# Antibody variants against an actinomycete DUF4439 protein

The target was a DUF4439 domain-containing protein from an Actinomycetes bacterium: MSVIDDLQSALAGEHAAVYGYGVIGGRLSGSKKAQALAGLNEHRSTRDQLSRLIVSRGAEPVPAEPSYVVDVSTGKQSQLVSTAINIEDRLCVRYANLVLNTDQGARTLAIAQLQGCAVRSALWSKTAQAFPGLVEATPQP

The starting binder was an antibody Fv: VH: EVTLKESGPALVKPTQTLTLTCTFSGFSLSTENLAVGWIRQPPGKALEWLANIYTEDGKYYNPSLKNRLTISKDTSKNQVVLTMTNMDPVDTATYYCARVQDNTFDVWGQGTMVTVSS VL: DIQMTQSPSSLSASVGDRVTITCLASEDIDKGLAWYQQKPGKAPKLLIYATDGLESGVPSRFSGSGSGTDYTLTISSLQPEDFATYYCQQYRDLPWTFGGGTKVEIK

Co-folded model of the target and the binder:
Amino acid sequence: MSVIDDLQSALAGEHAAVYGYGVIGGRLSGSKKAQALAGLNEHRSTRDQLSRLIVSRGAEPVPAEPSYVVDVSTGKQSQLVSTAINIEDRLCVRYANLVLNTDQGARTLAIAQLQGCAVRSALWSKTAQAFPGLVEATPQP
Amino acid sequence: EVTLKESGPALVKPTQTLTLTCTFSGFSLSTENLAVGWIRQPPGKALEWLANIYTEDGKYYNPSLKNRLTISKDTSKNQVVLTMTNMDPVDTATYYCARVQDNTFDVWGQGTMVTVSS
Amino acid sequence: DIQMTQSPSSLSASVGDRVTITCLASEDIDKGLAWYQQKPGKAPKLLIYATDGLESGVPSRFSGSGSGTDYTLTISSLQPEDFATYYCQQYRDLPWTFGGGTKVEIK
């Protein structure tokens, strides 16, 4: 895929993350709401960085969709946390793909954002990781 | 100024369906990450949460009232509607609608008393 | 469901007294707790959000504190207009649940 295609895929993912964090943040409480607000601000910043990078390469940034499917069916704090983990894990995949691109600007952003989404996913999971990079059981879609 | 007002019948017979409308102003359920909730209070008793509806049309119901509650909104009219089926004298209460902001009921309607009797 | 146990169920106090009302949650609610005041014949009014956040327009004599399962509402100097019933509410998890209320009567 071209660098622009990979950047647009990441931007589309960030649009979904901004929307999803808004939805779950409206339902989270206490320390988890504060964590969601921080995540929302970071995703807005990354969205804006991707848009600028796409423009600098002569393309028009993909717009956000009007809405996205966000799993909030039970409203339980545990489900909302799981939804946040899924948002971050999906972004990790998109940034992992972008890291493989030869464009140095895209790679630099992707490395930073891959680390960011992995850290946020780990913070949400409350799961103590014994070793970074070990494969754990993944949720099925 | 944010206001909410409940409307509906004051008297309902057992087994009938209650329909309550909350008309609100000063905020939007189309552009803001908010909700409207319903709470009831039997005479002389504590408050009981019934249901919430969010801007993105997320709906949540108290499981103690399974399958009796339906909540909906009409954002063009600034209205939220609660339907409660199979009314019983134990459902006699004051019914409130309220705005949900940051998971609290920060503005309440005046309430409407609903009596269920034959 | 998270049960909220509120105490005392009622109290009488004099104007100027310090009044403390307690809510105990059946499990950790991570400060997801609000306090409401309800005067006879009126709708509840939000006083405190997020354990200790004072709602706009609420007198500073009202304060909240707590963590985990234990939460308190304090009125530092009781006024005649504070005659009311007070409710706590947890909003950590659905269903949202209220305490049984504390009726405050002025001697």

The site centered on a helical stretch of the target carrying G22, V23, G26 and R27. It continued through a short loop at L28 and S29 to K32 and K33, with a second segment, V72 to Q77, alongside. In the starting design, the heavy-chain CDR-H2 gathered around target R27, CDR-H3 reached K33, and the light-chain CDR-L3 lay against G75 to Q77.

Residues are numbered sequentially along each chain, not by an antibody scheme. Nothing was measured in a lab: both the structures and the effects of substitutions were computed.

## Trial 1: heavy-chain N33M

Heavy-chain N33M, in CDR-H1, ranked better than the start and became the running best. The asparagine had only grazed target G22 and V23, whereas methionine settled against G22. Glycine leaves the face of a helix exposed, and a longer, flexible, nonpolar side chain probably covered that surface more effectively.

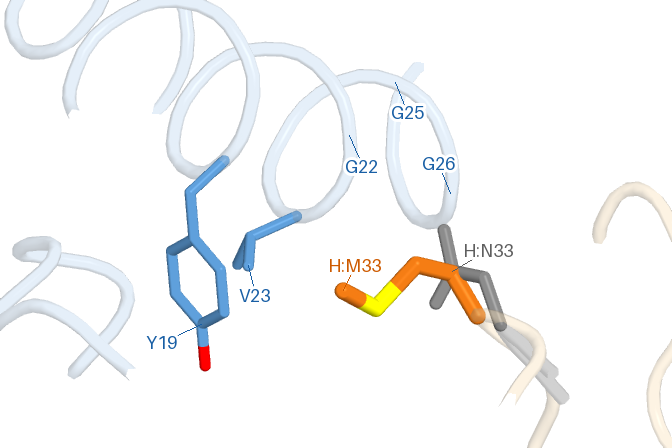
Heavy-chain N33M, with the old side chain in gray, the new one in orange, and target Y19, G22, V23, G25 and G26 in blue. The close-ups each come from a single predicted structure, whose polar contacts are dashed; only those that persist from model to model count as bonds in the text.

## Trial 2: heavy-chain M33G

At the same position, heavy-chain M33G ranked far worse than the running best. It removed the side chain that had rested on target G22, and the antibody could no longer be placed with confidence. Lost packing and a more flexible loop could both have contributed, and methionine stayed.

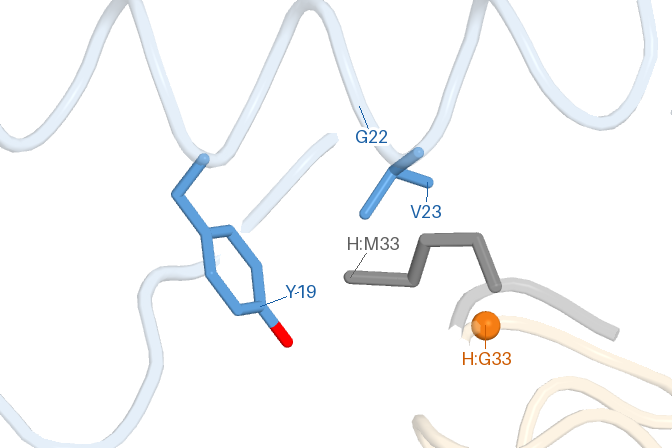
Heavy-chain M33G, laid onto the earlier design's pose, near target Y19, G22 and V23.

## Trial 3: heavy-chain D102Q

The CDR-H3 substitution, heavy-chain D102Q, was computed to be strongly unfavorable. Aspartate had lain against target K33 and formed a salt bridge with it; the variant had no reliable binding pose. Glutamine can form hydrogen bonds but is neutral and longer, which suggested that the charge, the short reach or both mattered.

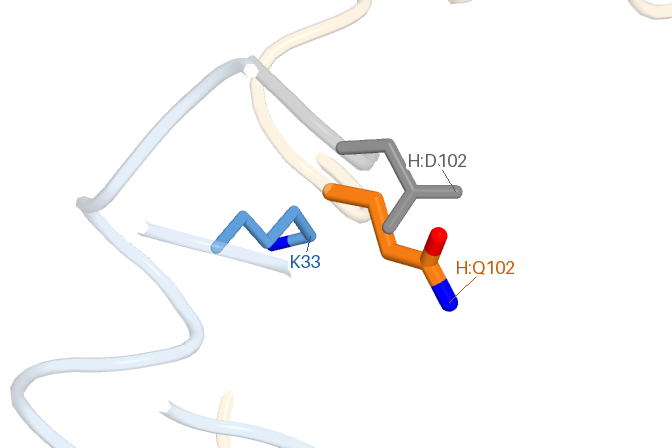
Heavy-chain D102Q beside target K33.

## Trial 4: heavy-chain E56R

With heavy-chain E56R in CDR-H2, the design ranked far worse. Glutamate had touched target V23 and made a salt bridge to R27. Arginine would bring a positive charge to another arginine, and that reversal plausibly explained why no convincing complex emerged.

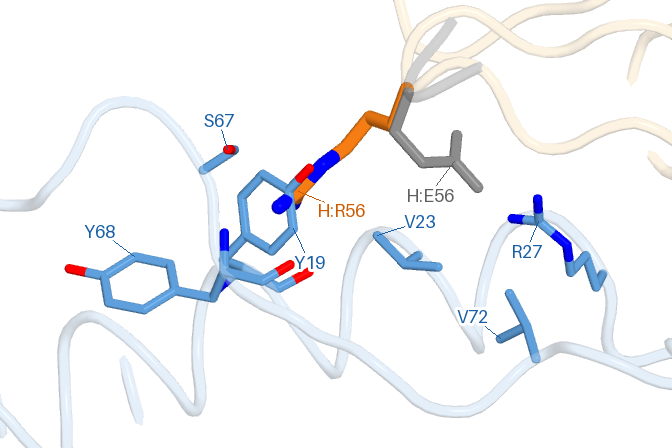
Heavy-chain E56R, laid onto the earlier design's pose, among target Y19, V23, R27 and V72.

## Trial 5: light-chain D30S

Light-chain D30S, in CDR-L1, was computed to be highly unfavorable. This aspartate had hydrogen-bonded to target S31 at the start, and in the running best it formed a salt bridge with K32. With serine the pose became uncertain, probably because a short, neutral hydroxyl could not replace the charge pairing.

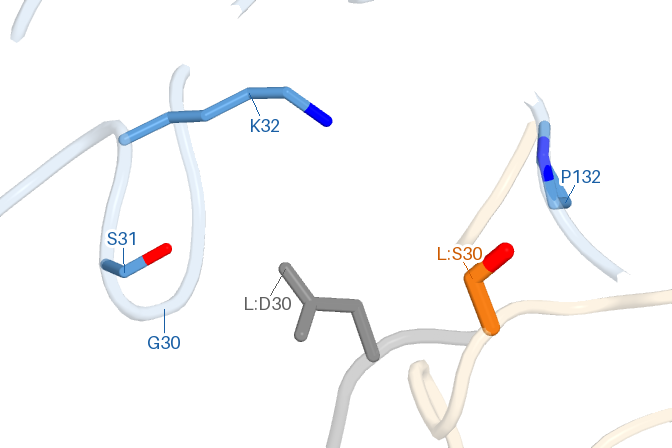
Light-chain D30S with target G30, S31, K32 and P132.

## Trial 6: heavy-chain Y54Q

Heavy-chain Y54Q, in CDR-H2, ranked far worse. The tyrosine had rested against target R27, and without it no dependable pose was found. An aromatic ring offers arginine a broad, flat surface that a flexible amide presumably could not supply.

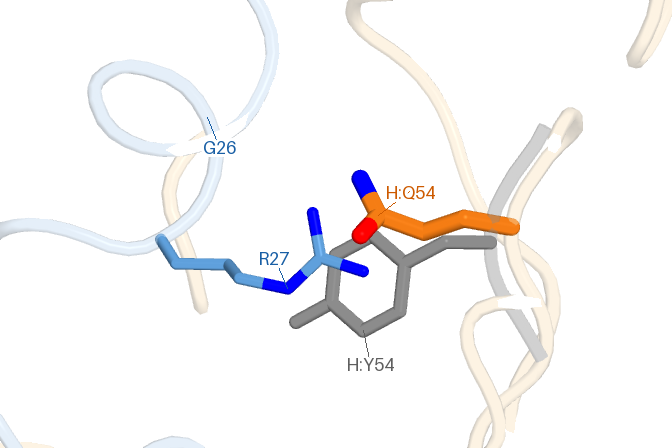
Heavy-chain Y54Q, laid onto the earlier design's pose, next to target G26 and R27.

## Trial 7: light-chain G32D

In CDR-L1, light-chain G32D ranked far better, and it joined heavy-chain N33M in the running best. Glycine had made no consistent contact with the target, while aspartate hydrogen-bonded to target Q77, whose amide is a natural donor to a carboxylate. Elsewhere, heavy-chain M33 gained packing against target G26, so the benefit may have included better seating of the whole Fv.

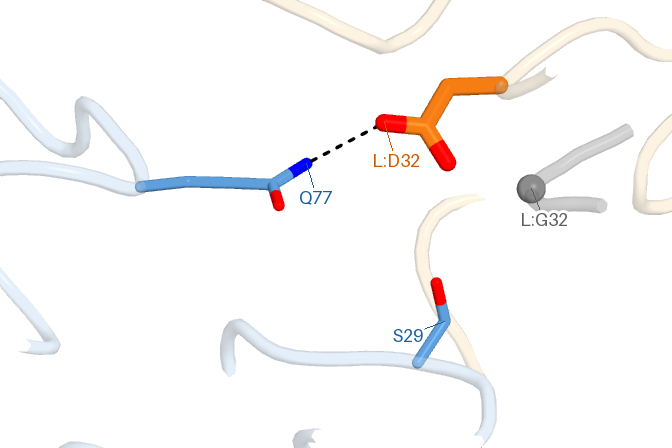
Light-chain G32D near target S29 and Q77.

## Trial 8: heavy-chain Y60F

Heavy-chain Y60F, which removed just a hydroxyl from CDR-H2, was computed to be strongly unfavorable. Tyrosine had hydrogen-bonded to target R27 and the V72 backbone while lying against R27, T74 and G75. Phenylalanine packed against V72 and G75 but made neither bond.

Other contacts shifted too. Light-chain D32 traded target Q77 for S29, light-chain L94 gained a backbone hydrogen bond with target G75, and heavy-chain M33 came off target G22. The hydroxyl seemed to help hold the interface in register.

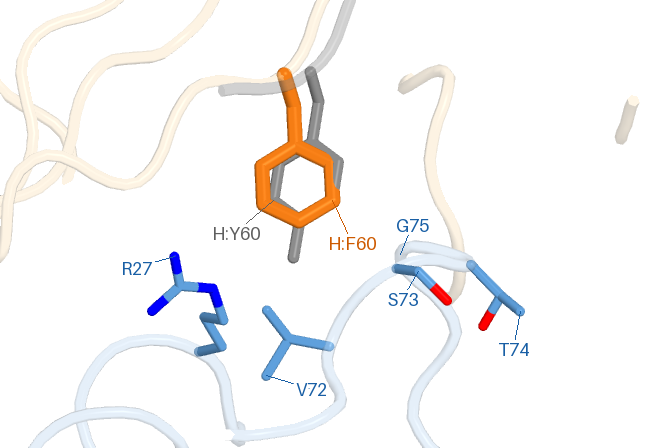
Heavy-chain Y60F with target R27 and the V72 to G75 loop.

## Trial 9: heavy-chain M33D

Heavy-chain M33D ranked worse than the running best. By now methionine spread across target G22, G25, G26 and L37, whereas aspartate merely brushed G22. A short, charged group was probably a poor cover for this patch of glycines and leucine.

Light-chain D32 again switched from target Q77 to S29. Light-chain Y91 gained packing against target S29 and heavy-chain N103 bonded to the target L28 backbone, but these gains evidently did not compensate.

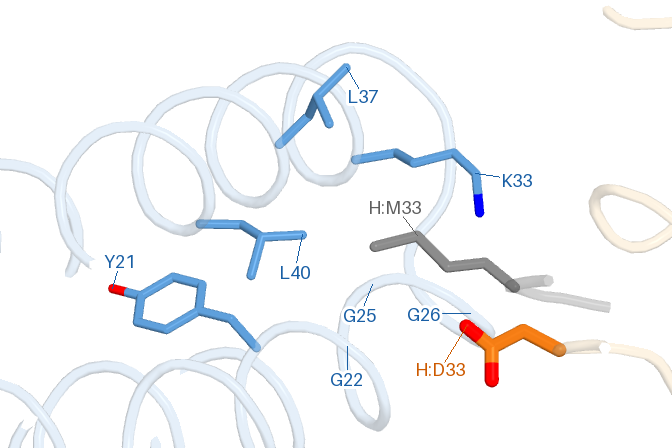
Heavy-chain M33D facing target G22, G25, G26, K33 and L37.

## Trial 10: heavy-chain Y54E

The design carrying heavy-chain Y54E ranked far worse. The ring that had lain on target R27 was gone, and the complex could not be modelled confidently. Glutamate might look like a good partner for arginine, but it fared much as glutamine had, suggesting that this position depended on ring packing more than on complementary charge.

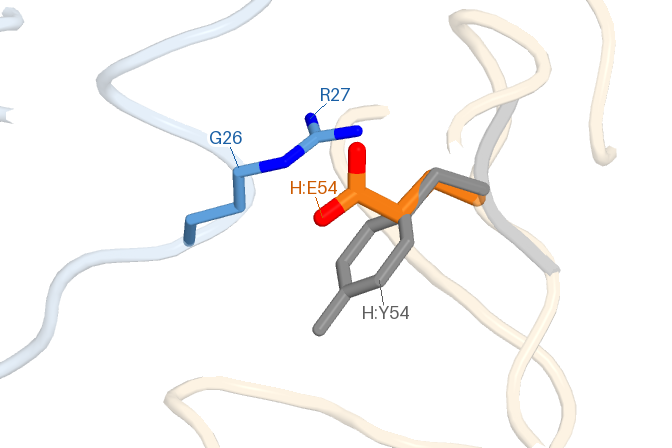
Heavy-chain Y54E, laid onto the earlier design's pose, beside target G26 and R27.

## Trial 11: heavy-chain M33E

Heavy-chain M33E was computed to be unfavorable. Glutamate still packed against target G22 but lacked methionine's contacts with G25, G26 and L37. Light-chain D32 moved from target Q77 to S29, which light-chain Y91 also came to rest against. Since glutamate approaches methionine in length, the result pointed to nonpolar character as well as reach.

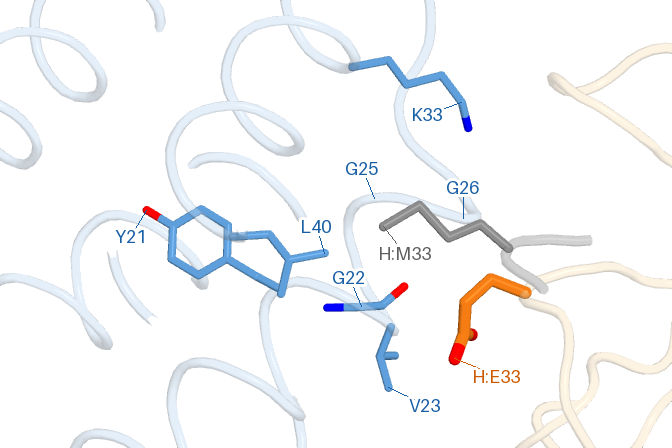
Heavy-chain M33E near target G22, V23, G25, G26 and K33.

## Trial 12: heavy-chain T55W

Heavy-chain T55W, in CDR-H2, was computed to be favorable and was carried into the running best. Threonine had no lasting contact with the target. Tryptophan lay across target Y19, G22 and V23 and hydrogen-bonded to the G22 backbone. The indole likely suited this exposed helix because it combines a wide packing surface with an NH donor.

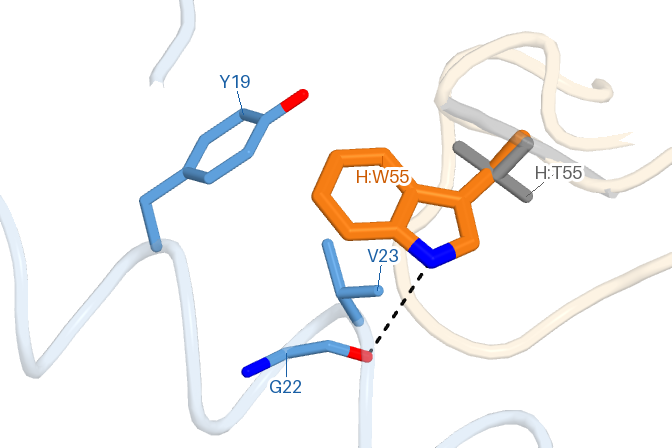
Heavy-chain T55W with target Y19, G22 and V23.

## Trial 13: heavy-chain Y60L

Against the new running best, heavy-chain Y60L ranked far worse. Leucine kept no stable contact, giving up tyrosine's hydrogen bonds to target R27 and the V72 backbone and its packing against R27 and G75. Together with the phenylalanine result, this argued that hydrophobic bulk was not enough without a hydroxyl held at the right distance.

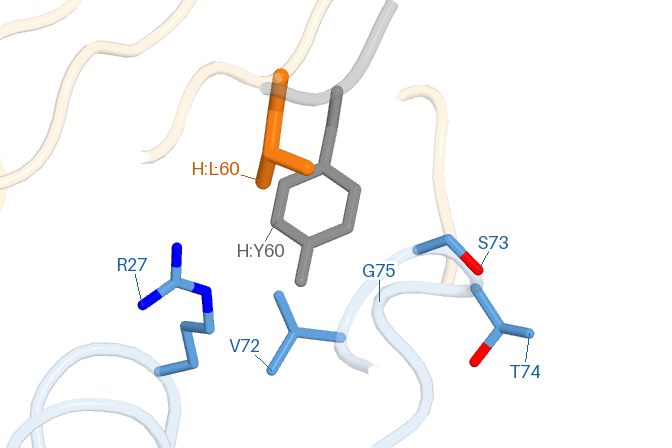
Heavy-chain Y60L beside target R27, V72, S73, T74 and G75.

## Trial 14: heavy-chain N103D

In CDR-H3, heavy-chain N103D was computed to be highly unfavorable. Asparagine had hydrogen-bonded to the backbone of target R27, and the variant gave no trustworthy pose. Aspartate has nearly the same shape but lacks the amide donor, so if the partner was the backbone carbonyl, a hydrogen bond would have become a repulsion between oxygens.

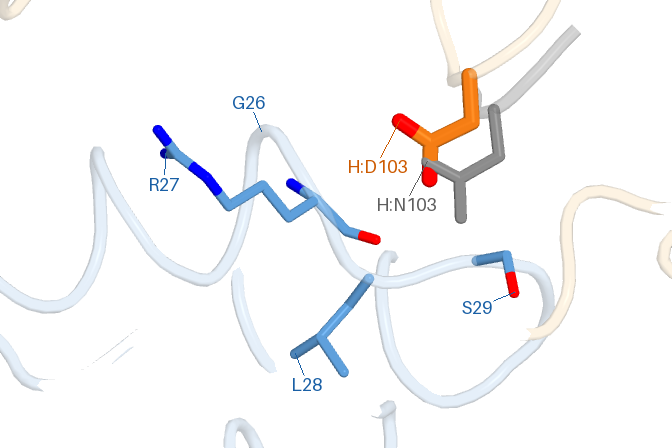
Heavy-chain N103D alongside target G26, R27, L28 and S29.

## Trial 15: heavy-chain Y54H

Heavy-chain Y54H ranked worse, so tyrosine stayed. In the running best it covered target G26 and R27, while the smaller histidine ring retained only R27. The penalty was milder than for glutamine or glutamate, consistent with a preference for a ring, although those substitutions were made in earlier backgrounds.

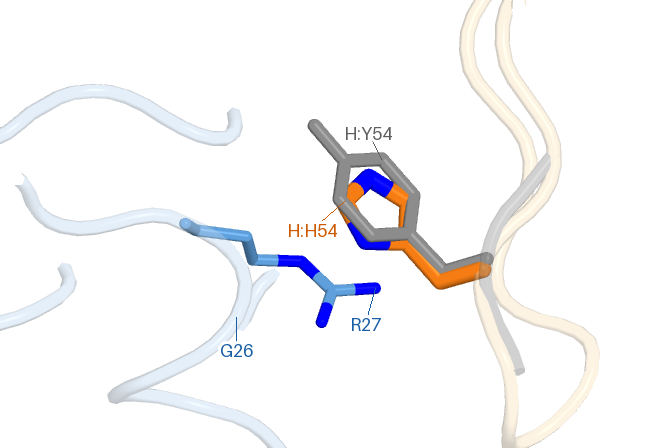
Heavy-chain Y54H near target G26 and R27.

## Trial 16: heavy-chain E32F

Heavy-chain E32F, in CDR-H1, left the ranking essentially unchanged and was not kept. Glutamate had formed a salt bridge with target R44; phenylalanine instead nestled against V18, G22 and L40. The new nonpolar contacts apparently offset the lost charge pair.

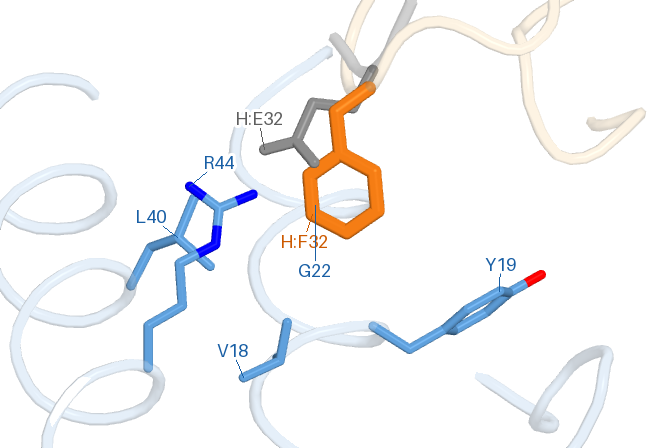
Heavy-chain E32F among target V18, G22, L40 and R44.

## The final design

The best design overall combined heavy-chain N33M/T55W with light-chain G32D: VH: EVTLKESGPALVKPTQTLTLTCTFSGFSLSTEMLAVGWIRQPPGKALEWLANIYWEDGKYYNPSLKNRLTISKDTSKNQVVLTMTNMDPVDTATYYCARVQDNTFDVWGQGTMVTVSS VL: DIQMTQSPSSLSASVGDRVTITCLASEDIDKDLAWYQQKPGKAPKLLIYATDGLESGVPSRFSGSGSGTDYTLTISSLQPEDFATYYCQQYRDLPWTFGGGTKVEIK

It ranked far better than the start, and its interface was predicted with confidence.

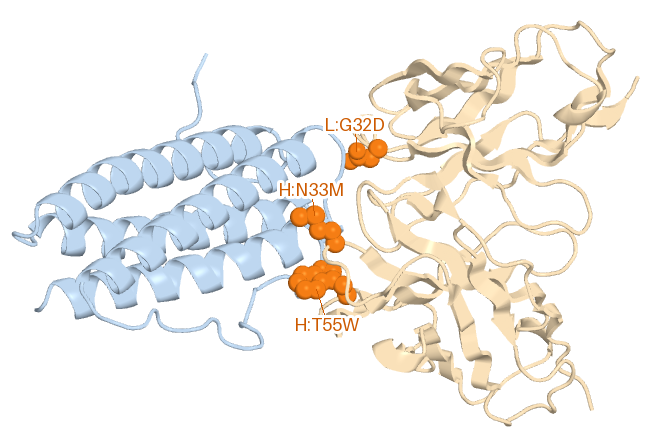
The whole final complex, with the target in pale blue, the binder in pale orange, and side chains that differ from the start as orange spheres.

## What this target wants from a binder

The predictions favored surrounding target R27 with complementary heavy-chain groups: a large ring at 54, an acid at 56, an amide at 103 for the backbone, and a tyrosine at 60 whose hydroxyl also reached target V72. On the glycine-rich helix face they favored large, mostly nonpolar side chains, namely heavy-chain M33 and W55.

Acids were preferred where they had a specific partner: heavy-chain D102 with target K33, light-chain D30 with target K32, and light-chain D32 with target Q77. Heavy-chain position 32 accepted either glutamate or phenylalanine.

Although the site was rich in basic residues, the predictions did not reward negative charge everywhere, and acids at heavy-chain 33, 54 and 103 all ranked lower. They also argued against neutralizing the partners of the target lysines, placing a positive charge at heavy-chain 56, stripping the side chain from heavy-chain 33, or giving up the hydroxyl of heavy-chain Y60.